Biochemist: Which surface does this nanobody cover on its target, a DUF1871 domain-containing protein from Bacillaceae?

The target sequence is: MNPIAKTNLQLADILMGWDPFRIGAGQYDTEMADIIQAVHETDNLETLVRKIRAIFELSFEELLPREEIEPIASALLAVKENSSCDLPFQR

The starting nanobody is: EVQLVESGGGLVQAGGSLRLSCAASGSIFGIFSQRWYRQAPGKQRELVASINSGGSTNYVDSVKGRFTISRDNAENTLYLQMNSLKPEDTAVYYCWDLIVGDRVQPYWGQGTQVTVSS

Structural biologist: A largely helical patch, with hydrophobic residues such as Leu9, Ala12, Met16, Ala33 and Ile36, polar Asn8 and Asp29, and a loop around Gly26. Nanobody CDR1 and CDR3 cover the helices, while CDR2 meets the loop. Numbering is sequential along each chain. All structures and binding changes here are computed, not measured.

Biochemist: Call the best design so far the parent. Does p.Phe32Leu/p.Ser56Thr outperform it?

Structural biologist: No, they are predicted to perform alike, so the parent stays. In CDR1, Phe32 rests against target Ala12, Met16 and Met32, whereas the smaller leucine only grazes that area. Thr56 in CDR2 brushes target Gln27, where serine had no steady contact.

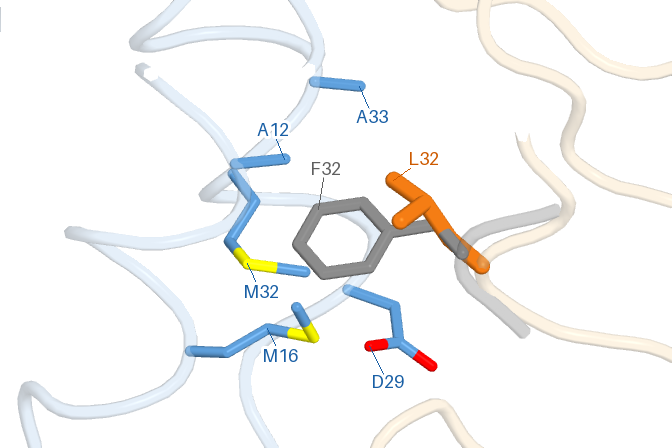
The p.Phe32Leu site near target Ala12, Met16 and Met32, with the old side chain gray, the new one orange and target residues blue. Throughout, dashed lines are the polar contacts of just the one model drawn; the discussion ignores those that don't recur across predictions.

Biochemist: Is p.Phe29Leu/p.Val100Thr a poorer binder than the parent?

Structural biologist: Yes, it is predicted to be poorer. Phe29 in CDR1 lies against target Met1 and Ala5, and Val100 in CDR3 against target Asn8 and Leu9. Both replacements reduce hydrophobic surface, but the variant cannot be placed reliably, so that explanation is tentative.

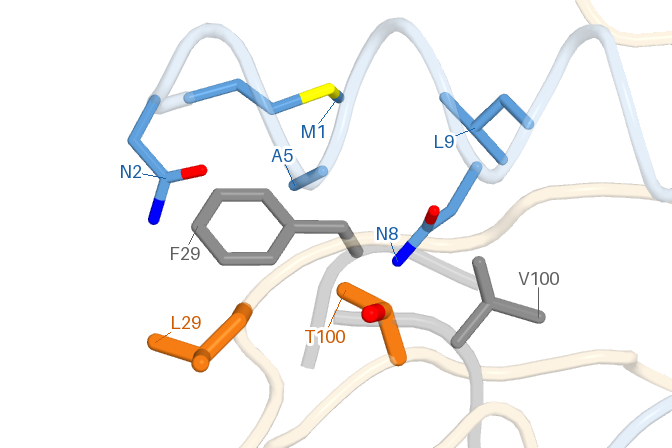
The p.Phe29Leu/p.Val100Thr sites with target Met1, Ala5, Asn8 and Leu9.

Biochemist: Is binding lower or higher after p.Phe29Leu/p.Arg35Thr?

Structural biologist: Lower, by prediction, again with an uncertain pose. Nanobody Arg35 only skims target Thr30. Both losing variants remove the Phe29 ring, which suggests it helps this parent, though neither isolates it.

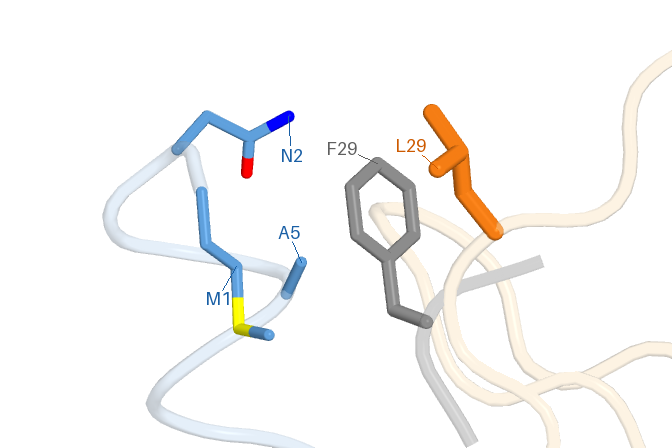
The p.Phe29Leu site with target Met1, Asn2 and Ala5.

Biochemist: Would you class p.Gly30Lys/p.Gly101Ser as enhancing, neutral or detrimental?

Structural biologist: Strongly enhancing in the prediction, and it becomes the parent. Gly30 in CDR1 hardly reached target Leu9. Lysine lays its long chain against target Ala12 and Met16 and forms a salt bridge with Asp13. Ser101 in CDR3 keeps glycine's backbone hydrogen bond to target Asn8. Nanobody Phe29 leaves target Met1 and Ala5, and Val100 leaves Leu9. The lysine is the likelier contributor, but the replacements arrive together.

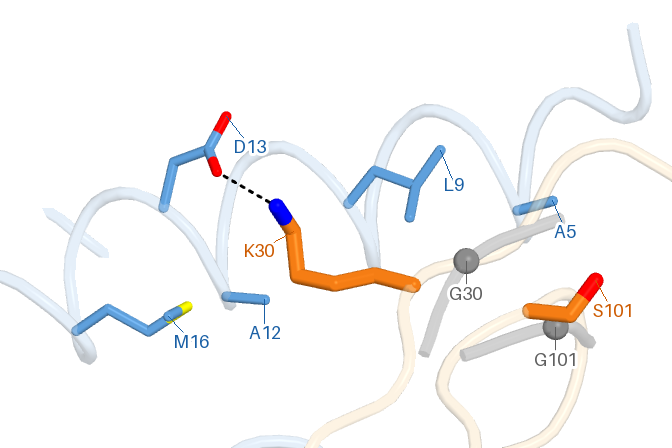
The p.Gly30Lys/p.Gly101Ser sites with target Ala12, Asp13 and Met16.

Biochemist: Tell me what p.Asp102Glu does to affinity.

Structural biologist: It leaves predicted affinity essentially unchanged and is not kept. This CDR3 position retains its backbone hydrogen bond to target Asn8. The longer glutamate also touches and hydrogen-bonds to target Asn2, without evident benefit.

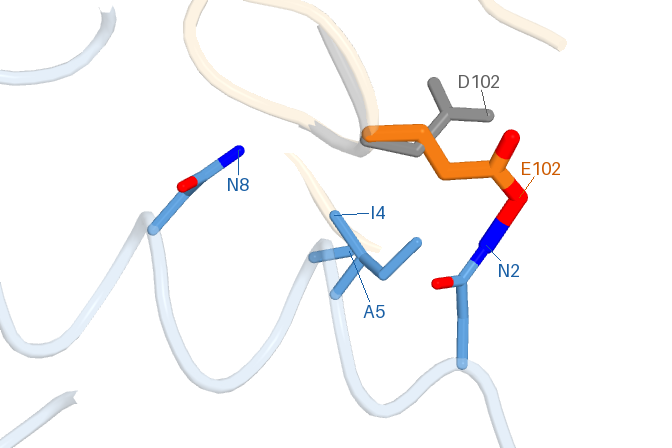
The p.Asp102Glu site with target Asn2 and Asn8.

Biochemist: Does p.Phe32Leu/p.Gly54Asp outperform the parent?

Structural biologist: No, it is predicted to underperform. In this parent, Phe32 spans target Ala12, Met16, Asp29, Met32, Ala33 and Ile36, while leucine makes only glancing contacts. Asp54 in CDR2 presses on target Gly26, which glycine merely brushed. Nanobody Lys30 loses its packing and salt bridge, which may outweigh the new contacts elsewhere.

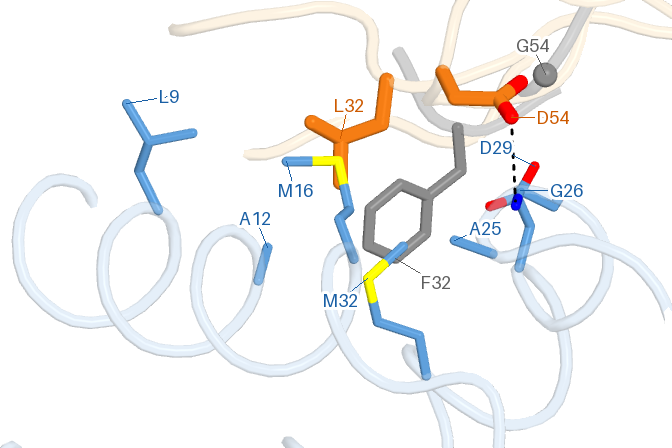
The p.Phe32Leu/p.Gly54Asp sites with target Ala12, Gly26 and Met32.

Biochemist: Is p.Leu98Glu a poorer binder?

Structural biologist: Yes, predicted to be much poorer, with no dependable pose. Leu98 in CDR3 sits against target Ala33. Glutamate would put a negative charge by that methyl group and near target Asp29, plausibly a bad fit to both.

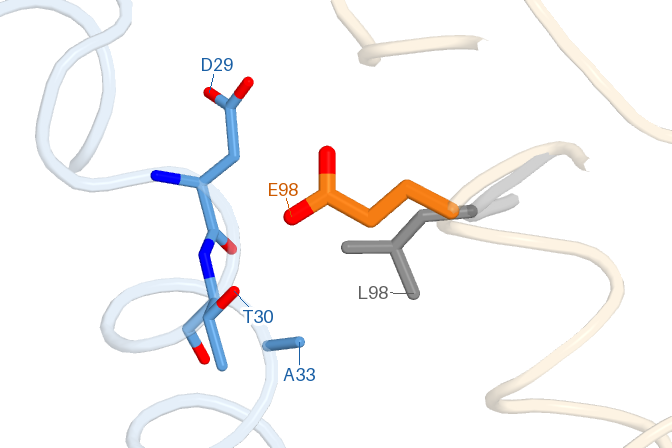
The p.Leu98Glu variant laid onto the parent's pose, with target Asp29, Thr30 and Ala33.

Biochemist: Is binding lower or higher after p.Leu98Asn/p.Val104Met?

Structural biologist: Far lower in the prediction, and the pose is unresolved. Val104 in CDR3 contacts target Ala33 and Ile36, with a backbone hydrogen bond to Gln37. Methionine may be too long there, or asparagine too polar to replace Leu98.

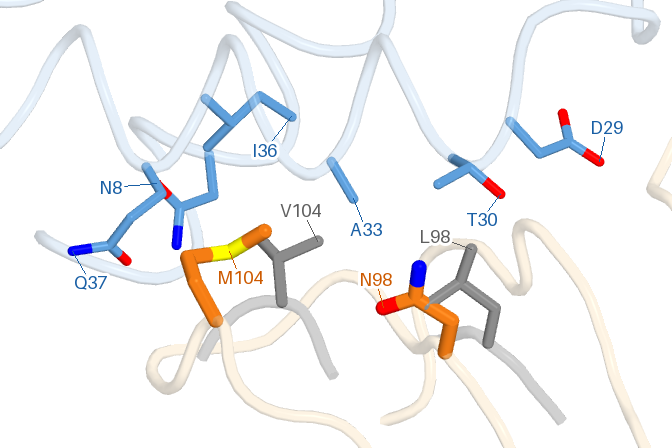
The p.Leu98Asn/p.Val104Met sites with target Asp29, Ala33, Ile36 and Gln37.

Biochemist: How would you classify p.Phe29Met/p.Phe32Arg?

Structural biologist: As severely detrimental to predicted affinity. Nanobody Phe29 now only grazes target Leu9, whereas arginine would bring a bulky charged group into the mostly hydrophobic patch under Phe32. I suspect the arginine, but there is no trustworthy pose to confirm it.

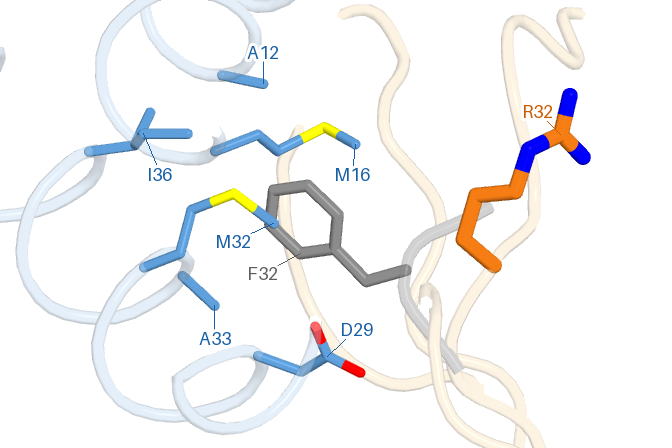
The p.Phe32Arg site with target Ala12, Met16, Met32 and Ile36.

Biochemist: What does p.Lys30Glu do to affinity?

Structural biologist: It lowers predicted affinity sharply. No reliable pose emerges, but reversing the charge would turn the salt bridge with target Asp13 into repulsion. This single replacement supports the importance of nanobody Lys30.

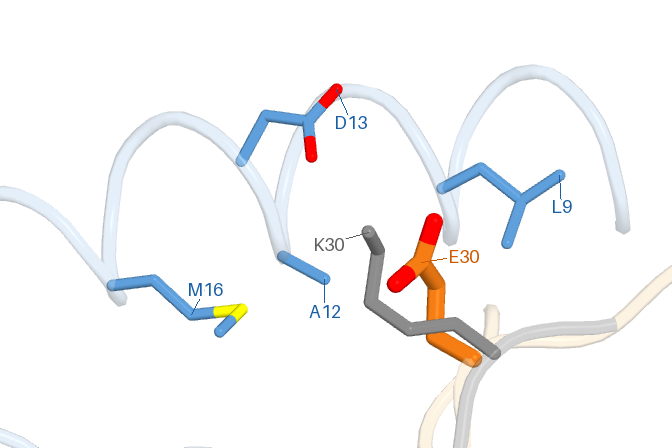
The p.Lys30Glu variant laid onto the parent's pose, with target Ala12, Asp13 and Met16.

Biochemist: Does p.Phe32Tyr/p.Val104Arg outperform the parent?

Structural biologist: No, it is predicted to fall far short, and its placement is uncertain. Tyrosine adds a hydroxyl to the ring near target Met16 and Met32, and arginine puts a long, charged chain by target Ala33 and Ile36. Either could disrupt the packing.

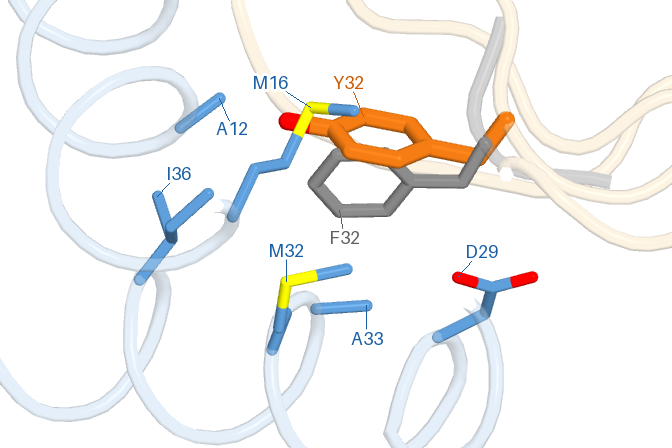
The p.Phe32Tyr replacement, with the variant laid onto the parent's pose, near target Met16, Met32 and Ile36.

Biochemist: Is p.Phe32His a poorer binder?

Structural biologist: Yes, much poorer by prediction. The polar ring keeps no steady target contact, and nanobody Lys30 loses its hold on target Ala12, Asp13 and Met16. Nanobody Ser33 gains a hydrogen bond to target Asp29, and Val100 touches Leu9, apparently too little to compensate.

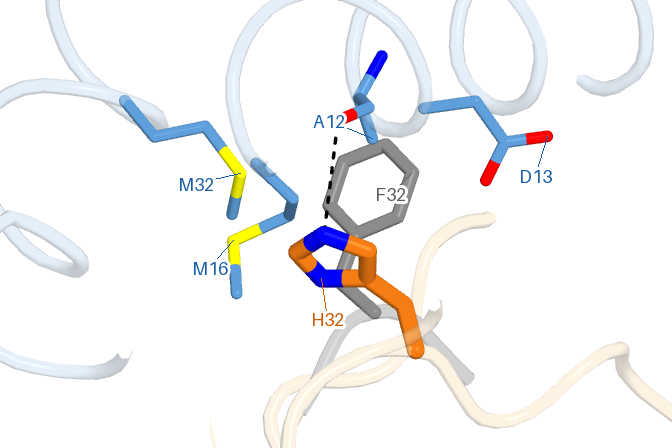
The p.Phe32His site, with the parent laid onto the new pose, near target Ala12, Asp13, Met16 and Met32.

Biochemist: Is binding lower or higher after p.Ser33His/p.Leu98Gln?

Structural biologist: Predicted binding is lower. His33 in CDR1 lies against target Asp29, as serine did, but Gln98 scarcely reaches target Ala33. Nanobody Asp102 gains contact with target Ile4. A polar residue at 98 again accompanies a loss, though histidine may share the blame.

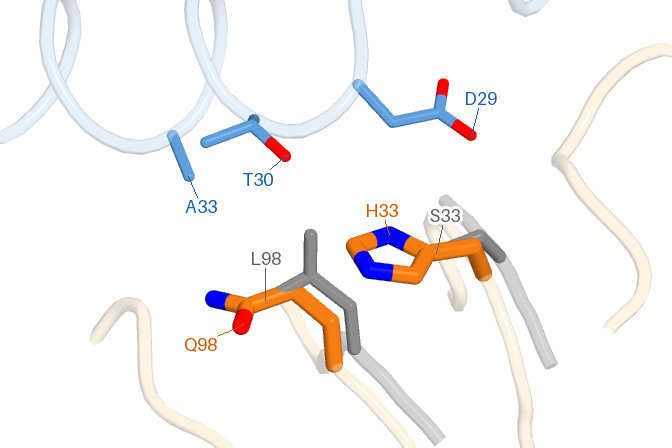
The p.Ser33His/p.Leu98Gln sites with target Asp29, Thr30 and Ala33.

Biochemist: Is p.Val104Asp enhancing, neutral or detrimental?

Structural biologist: Highly detrimental in the prediction, with no settled pose. Aspartate is close to valine in size, so the likely problem is the cost of stripping water from a charge against target Ala33 and Ile36.

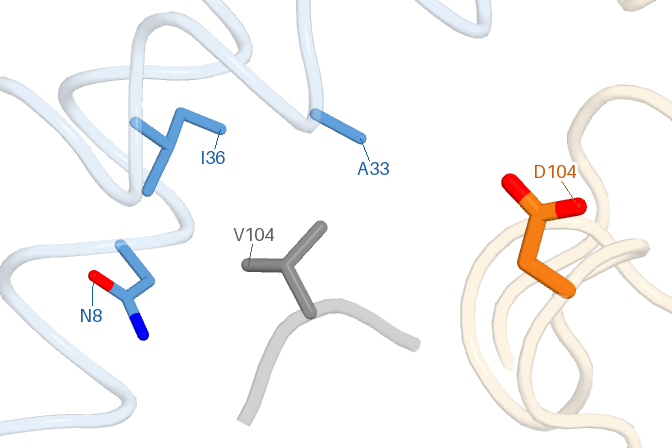
The p.Val104Asp variant laid onto the parent's pose, with target Asn8, Ala33 and Ile36.

Biochemist: Tell me what p.Asn52Trp/p.Val100Ile does to affinity.

Structural biologist: It lowers predicted affinity. Trp52 in CDR2 leans on target Gly26 and Asp29 but lacks asparagine's hydrogen bond to the Gly26 backbone. Ile100 keeps target Asn8 and trades Ala12 for Leu9. Nanobody Ser53 loses a backbone hydrogen bond to target Asp29, although Ser33 gains a bond there. The added bulk may unsettle the fit.

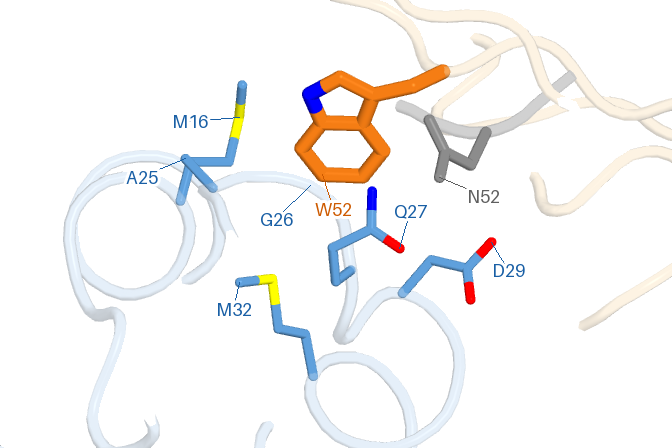
The p.Asn52Trp site with target Gly26, Gln27 and Asp29.

Biochemist: Does p.Ile28Leu outperform the parent?

Structural biologist: Yes, it is predicted to, and it becomes the parent. Ile28 in CDR1 contacts target Met1, while leucine settles against Ala5 and Leu9. Moving the branch one carbon outward probably suits this hydrophobic helix face.

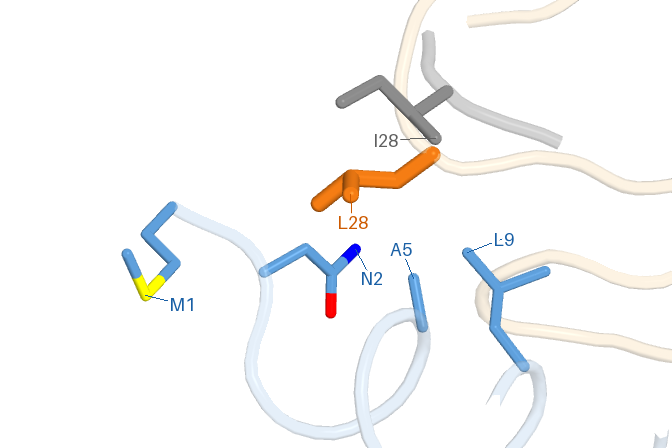
The p.Ile28Leu site with target Met1, Ala5 and Leu9.

Biochemist: Is p.Phe32Ser/p.Ser56Thr a poorer binder?

Structural biologist: No, it is a better predicted binder and the new parent. Ser32 gives up the ring's broad packing but hydrogen-bonds to target Asp29. Thr56 keeps serine's hydrogen bond to target Gln27. Nanobody Val100 shifts from target Ile36 to Leu9 and Ala12, and Leu98 meets Asp29, while Lys30 leaves Ala12. A small side chain may allow a repacking that leucine, histidine, tyrosine and arginine did not, but the parent differs and neither replacement is isolated.

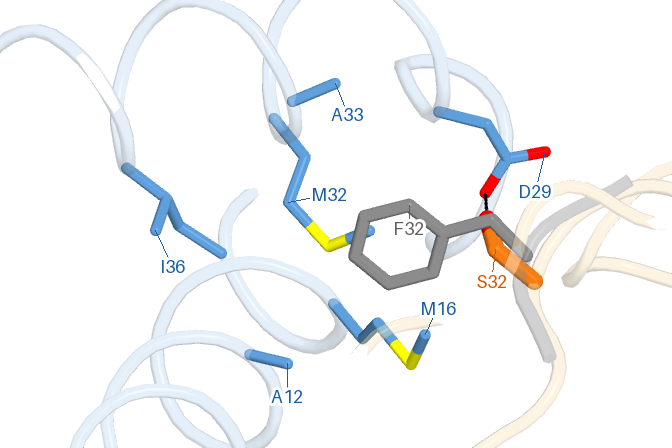
The p.Phe32Ser site with target Ala12, Met16, Asp29 and Met32.

Biochemist: Is binding lower or higher after p.Leu98Phe/p.Asp102Glu?

Structural biologist: Much lower by prediction, without a credible pose. Nanobody Leu98 lies against target Asp29, while Asp102 touches target Ile4 and bonds to Asn8 through its backbone. Glutamate was neutral in an earlier parent, so crowding by phenylalanine seems the likelier cause.

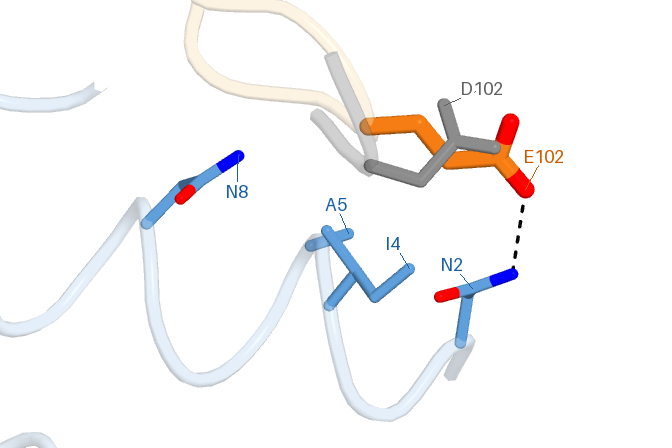
The p.Asp102Glu site with target Asn2, Ile4 and Asn8.

Biochemist: Which design is best overall?

Structural biologist: The one carrying p.Ile28Leu/p.Gly30Lys/p.Phe32Ser/p.Ser56Thr/p.Gly101Ser. It is predicted to bind far better than the start, with moderate confidence in its interface.

Its sequence is: EVQLVESGGGLVQAGGSLRLSCAASGSLFKISSQRWYRQAPGKQRELVASINSGGTTNYVDSVKGRFTISRDNAENTLYLQMNSLKPEDTAVYYCWDLIVSDRVQPYWGQGTQVTVSS

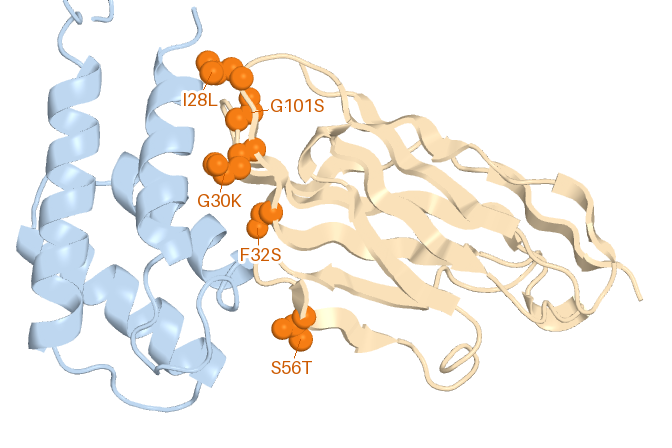
The whole final complex, with the target pale blue, the nanobody pale orange and side chains that differ from the start as orange spheres.

Biochemist: So what does this target want from a binder?

Structural biologist: The predictions favor lysine at nanobody position 30, pairing with target Asp13 and lying along Met16. They favor moderately sized aliphatic residues on the helices: Leu28 against target Ala5 and Leu9, Val100 against Leu9 and Ala12, Leu98 near Asp29, and Val104 against Ala33 and Ile36.

Small polar residues suit the rest. Nanobody Ser32 and Ser53 hydrogen-bond to target Asp29, Asn52 and Thr56 to Gln27, and the backbone at 101 and 102 to Asn8.

The predictions argue against acidic residues at nanobody positions 30, 98 and 104, and against histidine at 32. Less certainly, since these came in pairs, they disfavor arginine or tyrosine at 32, amides or phenylalanine at 98, long side chains at 104 and tryptophan at 52.